A nanobody against the UPF0250 protein DEO41_00825

A lysine on one of the target's helices stands out in this site, a positive charge beside a strand rich in hydrophobic side chains. The target was UPF0250 protein DEO41_00825 from Betaproteobacteria. All structures and outcomes described here came from computation, and none was measured.

Target sequence: MDSPQTQKTEGIEYPISFPIKVIGHSTPQFEEDVLKILRKHAPDVDDHEVTTSMSNNKTYVSLTCTFCAESLSHLETIYAELKASPSVSIVL

Starting nanobody: DVQLVESGGGLVHPGGSLRLSCAASGRTSSIYSMGWFRQAPGKDREFVAAIRWSDGDTYYADSVQGRFTISRDNDKNSVYLQMNSLKPEDTAVYYCAADLERGPSVEGLFGFYWGRGTQVTVSS

A model of the two together, with the target as the first chain:
């Protein structure tokens, strides 16, 4: 792989380890729905890197998942499917 | 094709308040969410607050929960961040962000359209 300097001004060099944070209501369905979408498009997502946290009001959880993003189109597909899920409130 | 313009930044003493505004223009009919991020010198840009456009549901970073309030004005395609009980740790450039239903922004690591930012400095 050539130096990042051949791409220094414009693009992300793929593949890249990409953290995505997904926020939704604290339900069993939330985590299951999010992980199903991520595993469909990035089967290498590591279950040990899934982190759950609650906001102060305890009605929301955030799930941070790290996966290997292979292209911009790959990221766009994952984001679109997450945003279409009724379990998901915000994608970061 | 969404343009975001932030305003309301400035210098304030610890414990003070500021209100940030962000107006969206262009193709705003497909906004999924809007929010605020911030970046302190030498640090990565971090999430502050977001509001889902369809129903006004909100989420906050733990570090600002209870002190900051995000709100919106749908008629003006605008979001606001009321920042109370400000601390020196809140010093940063604050960026407005918009996410569209059709996928990620061409500009952002997080798939957002971004404003140019407004400086908030909390200092005694």
């Amino acid at each position: 792989m050539d130096s990042p300097q051949t791409q220094k001004t414009e693009g992300i060099e793929y593949p890249i380890s990409f953290p995505i944070k997904v926020i939704g209501h604290s339900t069993p369905q939330f985590e299951e729905d999010v992980l199903k979408i991520l595993r469909k498009h990035a089967p290498d997502v590591d279950d040990h890197e899934v982190t759950t946290s609650m906001s102060n009001n305890k009605t929301y959880v955030s799930l941070t998942c790290t996966f290997c993003a292979e292209s911009l189109s790959h990221l766009e597909t994952i984001y679109a499917e997450l945003k279409a899920s009724p379990s998901v409130s915000i994608v970061l | 094709d969404v343009q975001l313009v932030e305003s309301g930044g400035g210098l304030v003493h610890p414990g003070g308040s500021l209100r940030l505004s962000c107006a969206a223009s262009g193709r705003t009919s497909s906004i999924y969410s809007m929010g605020w991020f911030r970046q302190a010198p030498g640090k990565d840009r971090e999430f502050v607050a977001a509001i889902r456009w369809s129903d006004g549901d909100t989420y906050y970073a733990d570090s600002v929960q209870g002190r900051f309030t995000i709100s919106r004005d749908n008629d003006k395609n605008s979001v606001y961040l009321q920042m109370n009980s400000l601390k020196p740790e809140d010093t940063a450039v604050y960026y407005c962000a918009a996410d569209l239903e059709r996928g990620p922004s061409v500009e952002g690591l997080f798939g957002f359209y971004w404003g140019r930012g407004t400086q908030v400095t909390v200092s005694s």

Residues were numbered sequentially along each chain, without an antibody numbering scheme. At the start, the target's lysine, K83, formed a salt bridge with binder D99, hydrogen-bonded to the backbone of binder L100 and lay against binder Y32. Nearby, binder A50 covered target I90, while binder F47 and F112 met target L92. Every mutation was made in the nanobody, and each mutant was compared with the current lead, initially this starting design.

Y59L/P104M gave a predicted gain. In CDR2, the tyrosine had rested on target I23, S55 and Y60; in a shifted pose, the smaller leucine met target G24, H25 and Y60. In CDR3, the proline had touched target E76, whereas methionine found no lasting partner. Leucine may have suited these strands better, but neither mutation was tested alone. This mutant became the current lead.

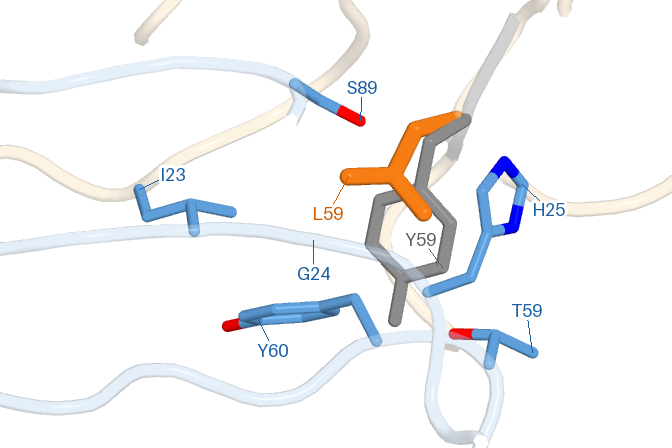
Y59L near target I23, G24, H25 and Y60, with the old binder overlaid on the new pose, the old side chain gray, the new one orange and target residues blue. Only one of the repeated predictions is pictured each time, with dashes for its possible hydrogen bonds; the discussion ignores those that don't recur across predictions.

L59Q/M104N produced a large predicted loss. The model could no longer place the nanobody reliably, so the new contacts were unknown. M104 had made no stable contact, which cast suspicion on the polar amide replacing leucine against target G24, H25 and Y60.

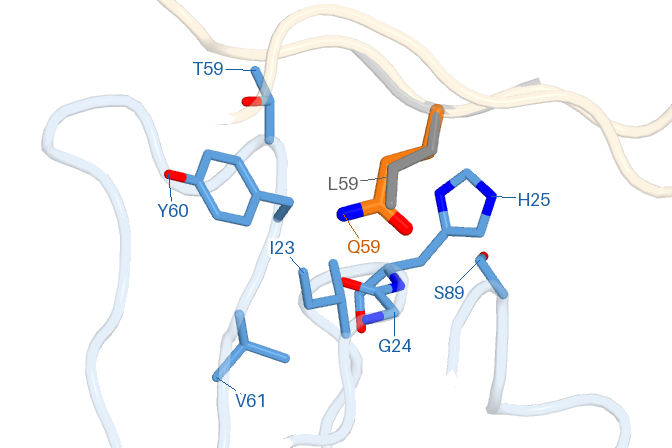
L59Q, superimposed on the earlier pose, near target G24, H25 and Y60.

Y32P/F112Y was predicted to bind more weakly. Y32, in CDR1, had lain against target K83 and S89 and hydrogen-bonded to the V88 backbone, while F112, in CDR3, had covered target I90 and L92. Neither replacement kept a steady hold. Proline's short reach and tyrosine's added hydroxyl were both plausible causes.

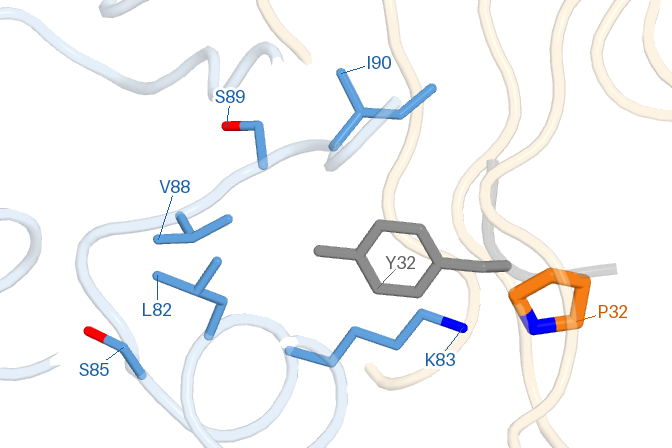
Y32P beside target K83, V88, S89 and I90.

With R52I, predicted binding was far weaker. This CDR2 arginine had donated hydrogen bonds to the backbone of target P86 and V88, in a loop. An isoleucine side chain cannot make such bonds, which probably explained why no trustworthy pose emerged.

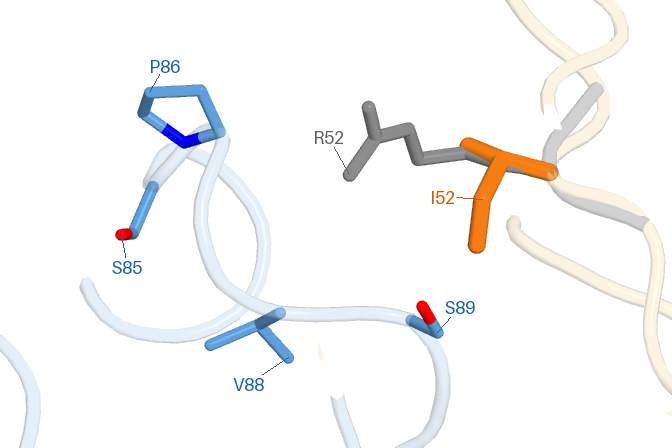
R52I, placed on the earlier pose, near target P86 and V88.

Y32Q led to a predicted loss. The pose moved, and glutamine only grazed target K83, giving up tyrosine's contacts with S89 and V88. A flexible, polar side chain was apparently a poor surface for the lysine's hydrocarbon stem.

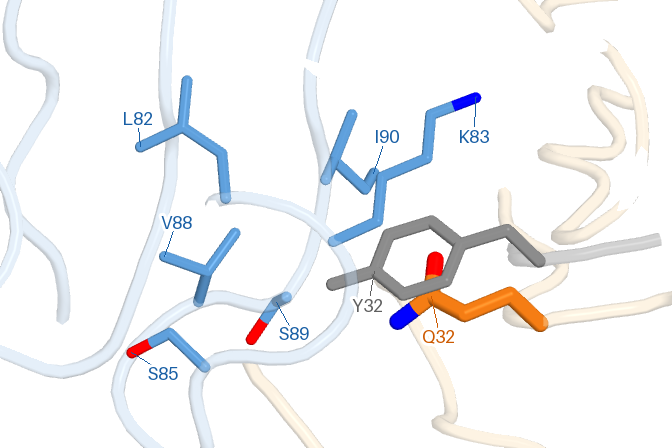
Y32Q near target K83, V88 and S89.

V106H was predicted to bind more tightly. Neither valine nor histidine at this CDR3 position touched the target consistently. Elsewhere, binder R52 settled against target P86 and binder F110 against target E76, although the backbone of binder T58 lost a hydrogen bond to target H25. The benefit was presumably indirect, perhaps through loop shape. H106 joined the current lead.

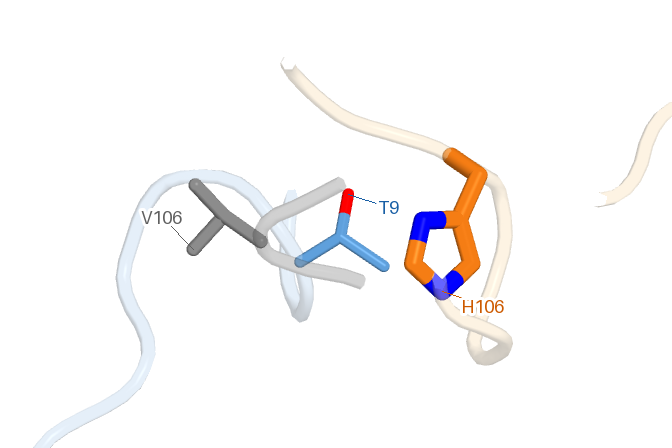
V106H near target T9, with the old binder overlaid on the new pose.

For A50D/L100M, predicted binding was weaker. Position 50, in CDR2, still met target I90, but now set a carboxylate against a hydrophobic side chain, and binder F37 lost touch with target I23 and I90. M100, in CDR3, retained the backbone hydrogen bond to target K83. The aspartate seemed the likelier cause, though it was not isolated.

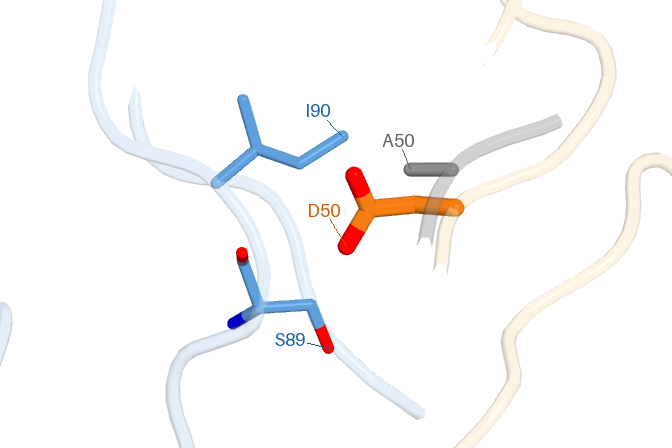
A50D beside target S89 and I90.

Y32L left predicted binding about the same. Leucine gave up the contact with target S89 and the hydrogen bond to V88 but stayed against K83, while binder F110 gained contacts with target F18 and K83. Set beside the glutamine result, this suggested that nonpolar bulk against the lysine mattered more than the hydrogen bond. The current lead kept Y32.

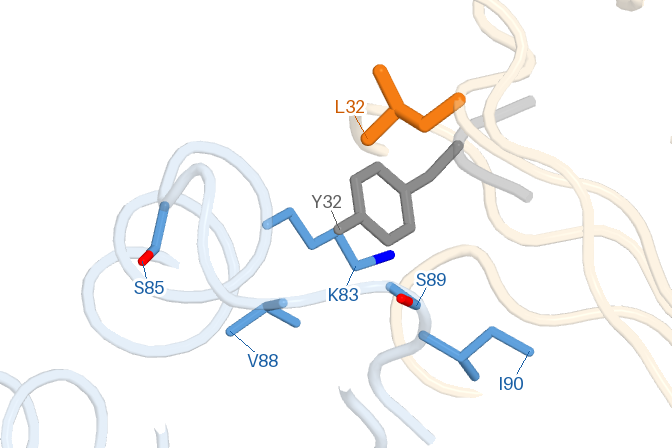
Y32L near target K83, V88 and S89.

L100D/R102Y was predicted to bind much more weakly. D100 preserved the backbone hydrogen bond to target K83, and position 102 had no regular partner before or after. However, binder F110 left target L72 and E76 on the helical surface. A second carboxylate next to D99 may have disturbed CDR3, but the contacts at the mutated positions did not explain the result.

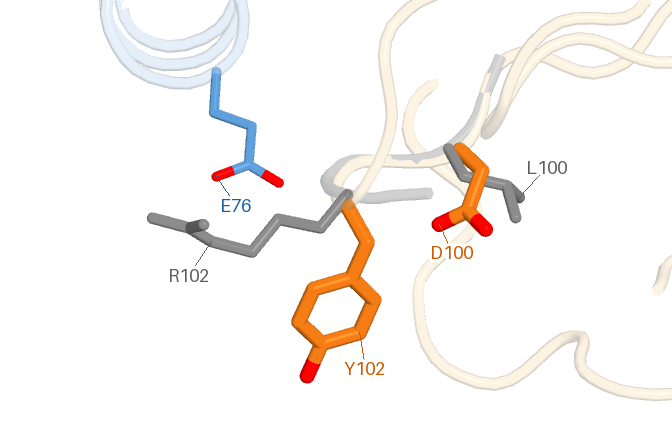
L100D/R102Y with target E76.

L100D/F112L brought a large predicted loss. The backbone bond from position 100 to target K83 survived, and L112 still reached target I90 and L92. Binder F37 lost target I23, and binder F47 lost target I90. Sharing D100 with the previous mutant pointed toward the aspartate, although the smaller side chain at 112 could also have contributed.

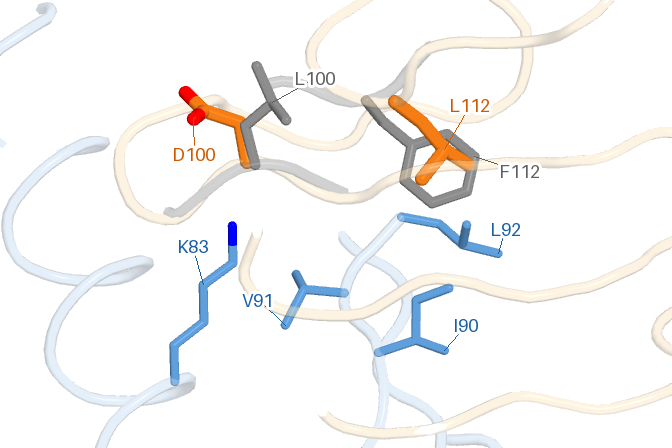
L100D/F112L near target K83, I90, V91 and L92.

Predicted binding was weaker for A50F/G108L. Phenylalanine stayed on target I90, and leucine gave CDR3 a contact with target T6 that glycine had lacked. The pose shifted, however, and binder Y32 and S33 lost their hold on target S89. The ring may have crowded a space suited to alanine, or the loop may have needed glycine's flexibility.

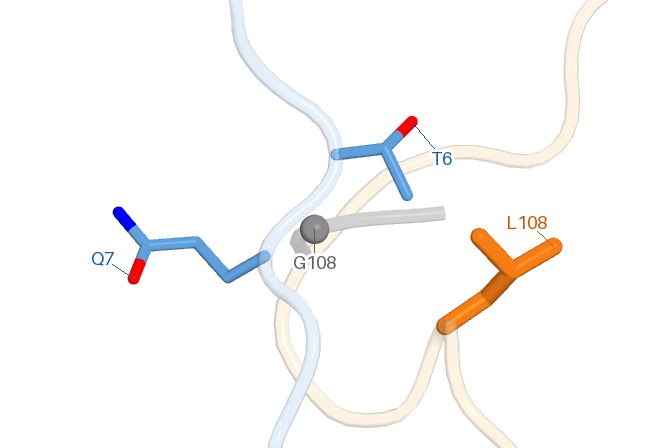
G108L near target T6 and Q7, with the old binder overlaid on the new pose.

H106Q/F112Y resulted in a predicted loss. Position 106 remained without a firm contact. Y112 kept target L92 but missed I90, from which binder F37 and F47 also withdrew. The hydroxyl may have suited this hydrophobic patch poorly, though removing H106 could have mattered too.

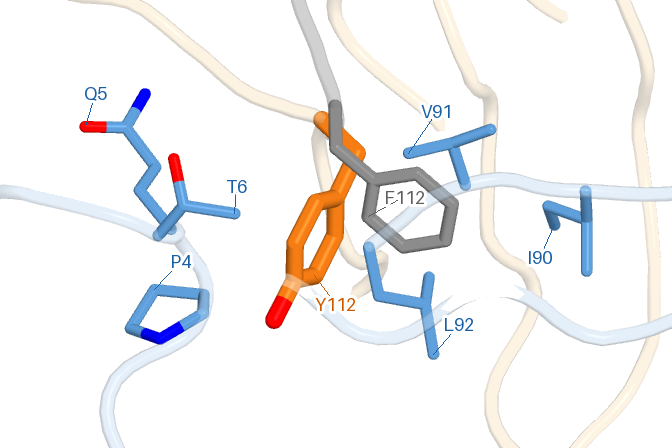
F112Y beside target I90, V91 and L92.

With L109Q, predicted binding was stronger. The CDR3 leucine had rested on target L92, which glutamine merely brushed. Meanwhile, binder L59 added contacts with target I23 and S89, and binder M104 reached target I12. Giving up a local contact may have let the nanobody seat better overall. Q109 was carried into the current lead.

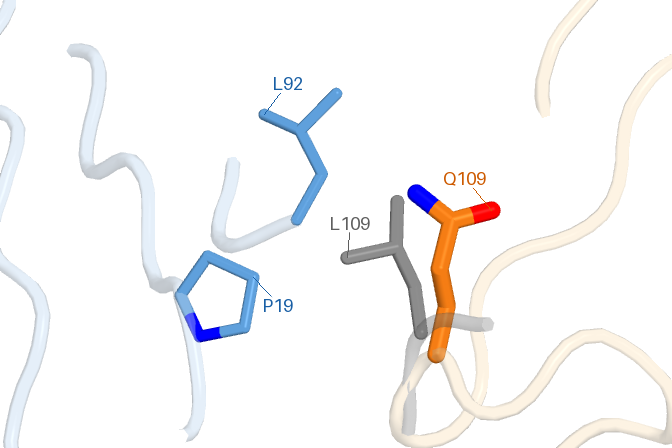
L109Q near target P19 and L92.

D99E was predicted to bind more weakly. Glutamate kept the salt bridge to target K83 and the hydrogen bond to the V91 backbone, and added packing against both. Yet binder L59 lost target I23 and S89, and binder M104 lost target I12. The extra methylene probably nudged the nanobody out of position despite the unchanged charge.

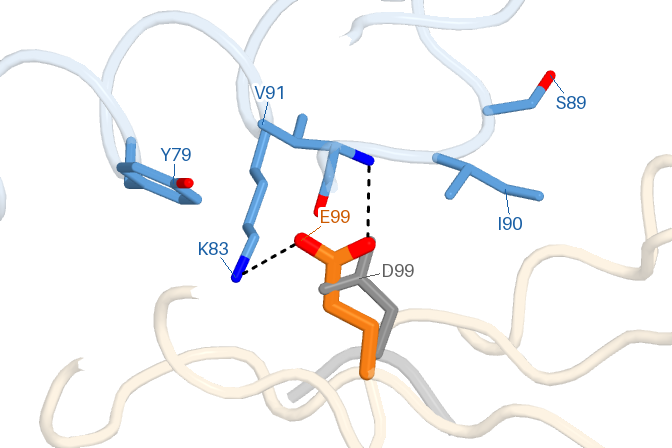
D99E near target Y79, K83 and V91.

Predicted binding became much weaker with L59M/F112D. Methionine held target G24, H25 and Y60 but missed I23 and S89. Aspartate abandoned target I90 and L92, and binder F37 and F47 also came away from I90. Replacing an aromatic ring with a charge at this hydrophobic patch was the likelier cause, though both positions lost contacts.

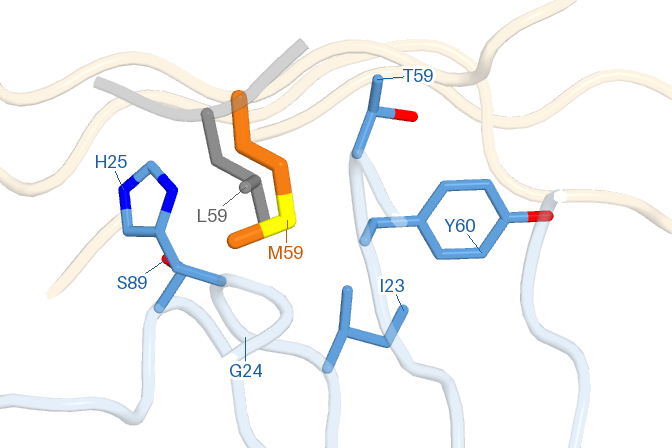
L59M beside target I23, G24, H25, Y60 and S89.

L59I made little difference to predicted binding. Isoleucine missed target I23 but kept G24, H25, Y60 and S89. Around target I90, binder F47 and A50 lost contact while binder D99 gained it. Either branched hydrophobic side chain appeared to serve, and the current lead retained L59.

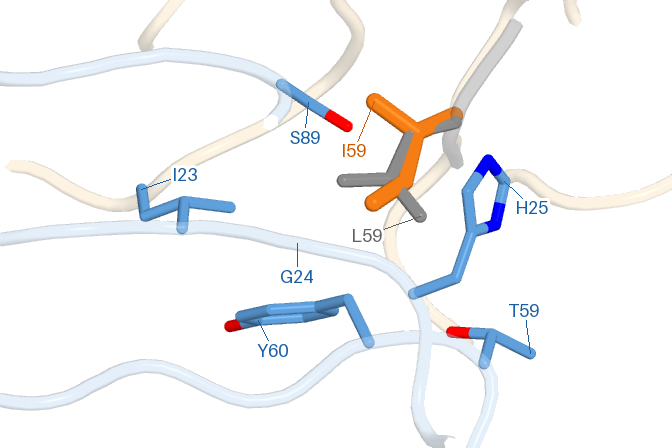
L59I beside target I23, G24, H25, Y60 and S89.

The best design overall carried Y59L/P104M/V106H/L109Q. It was predicted to bind far more tightly than the starting nanobody, with moderate confidence in the modelled interface.

Final nanobody: DVQLVESGGGLVHPGGSLRLSCAASGRTSSIYSMGWFRQAPGKDREFVAAIRWSDGDTLYADSVQGRFTISRDNDKNSVYLQMNSLKPEDTAVYYCAADLERGMSHEGQFGFYWGRGTQVTVSS

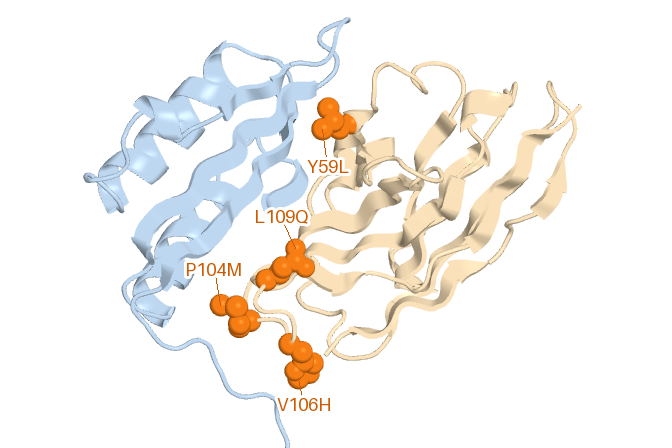
The whole final complex, with the target pale blue, the binder pale orange and side chains differing from the start shown as orange spheres.

The predictions favored a binder that met target K83 with a short acidic side chain, D99, and a bulky, largely nonpolar one, tyrosine or leucine at position 32. They favored R52 as a hydrogen-bond donor to the backbone of target P86 and V88. Over target I23, I90 and L92, the best design placed binder F37, F47, F112 and the small A50, with leucine or isoleucine at 59 suiting target G24, H25 and Y60. Binder D62 tied into the target loop around S55 to T59, and binder F110 covered target E76 and Y79, although neither these nor the framework phenylalanines were mutated. In CDR3, H106 and Q109 improved predicted binding with little direct contact.

The predictions argued against isoleucine at 52, glutamine at 32 and glutamate at 99. Less certainly, because the evidence came from paired mutations, they also disfavored aspartate at 100, charge or bulk at 50, glutamine at 59 and any of the tested replacements for F112.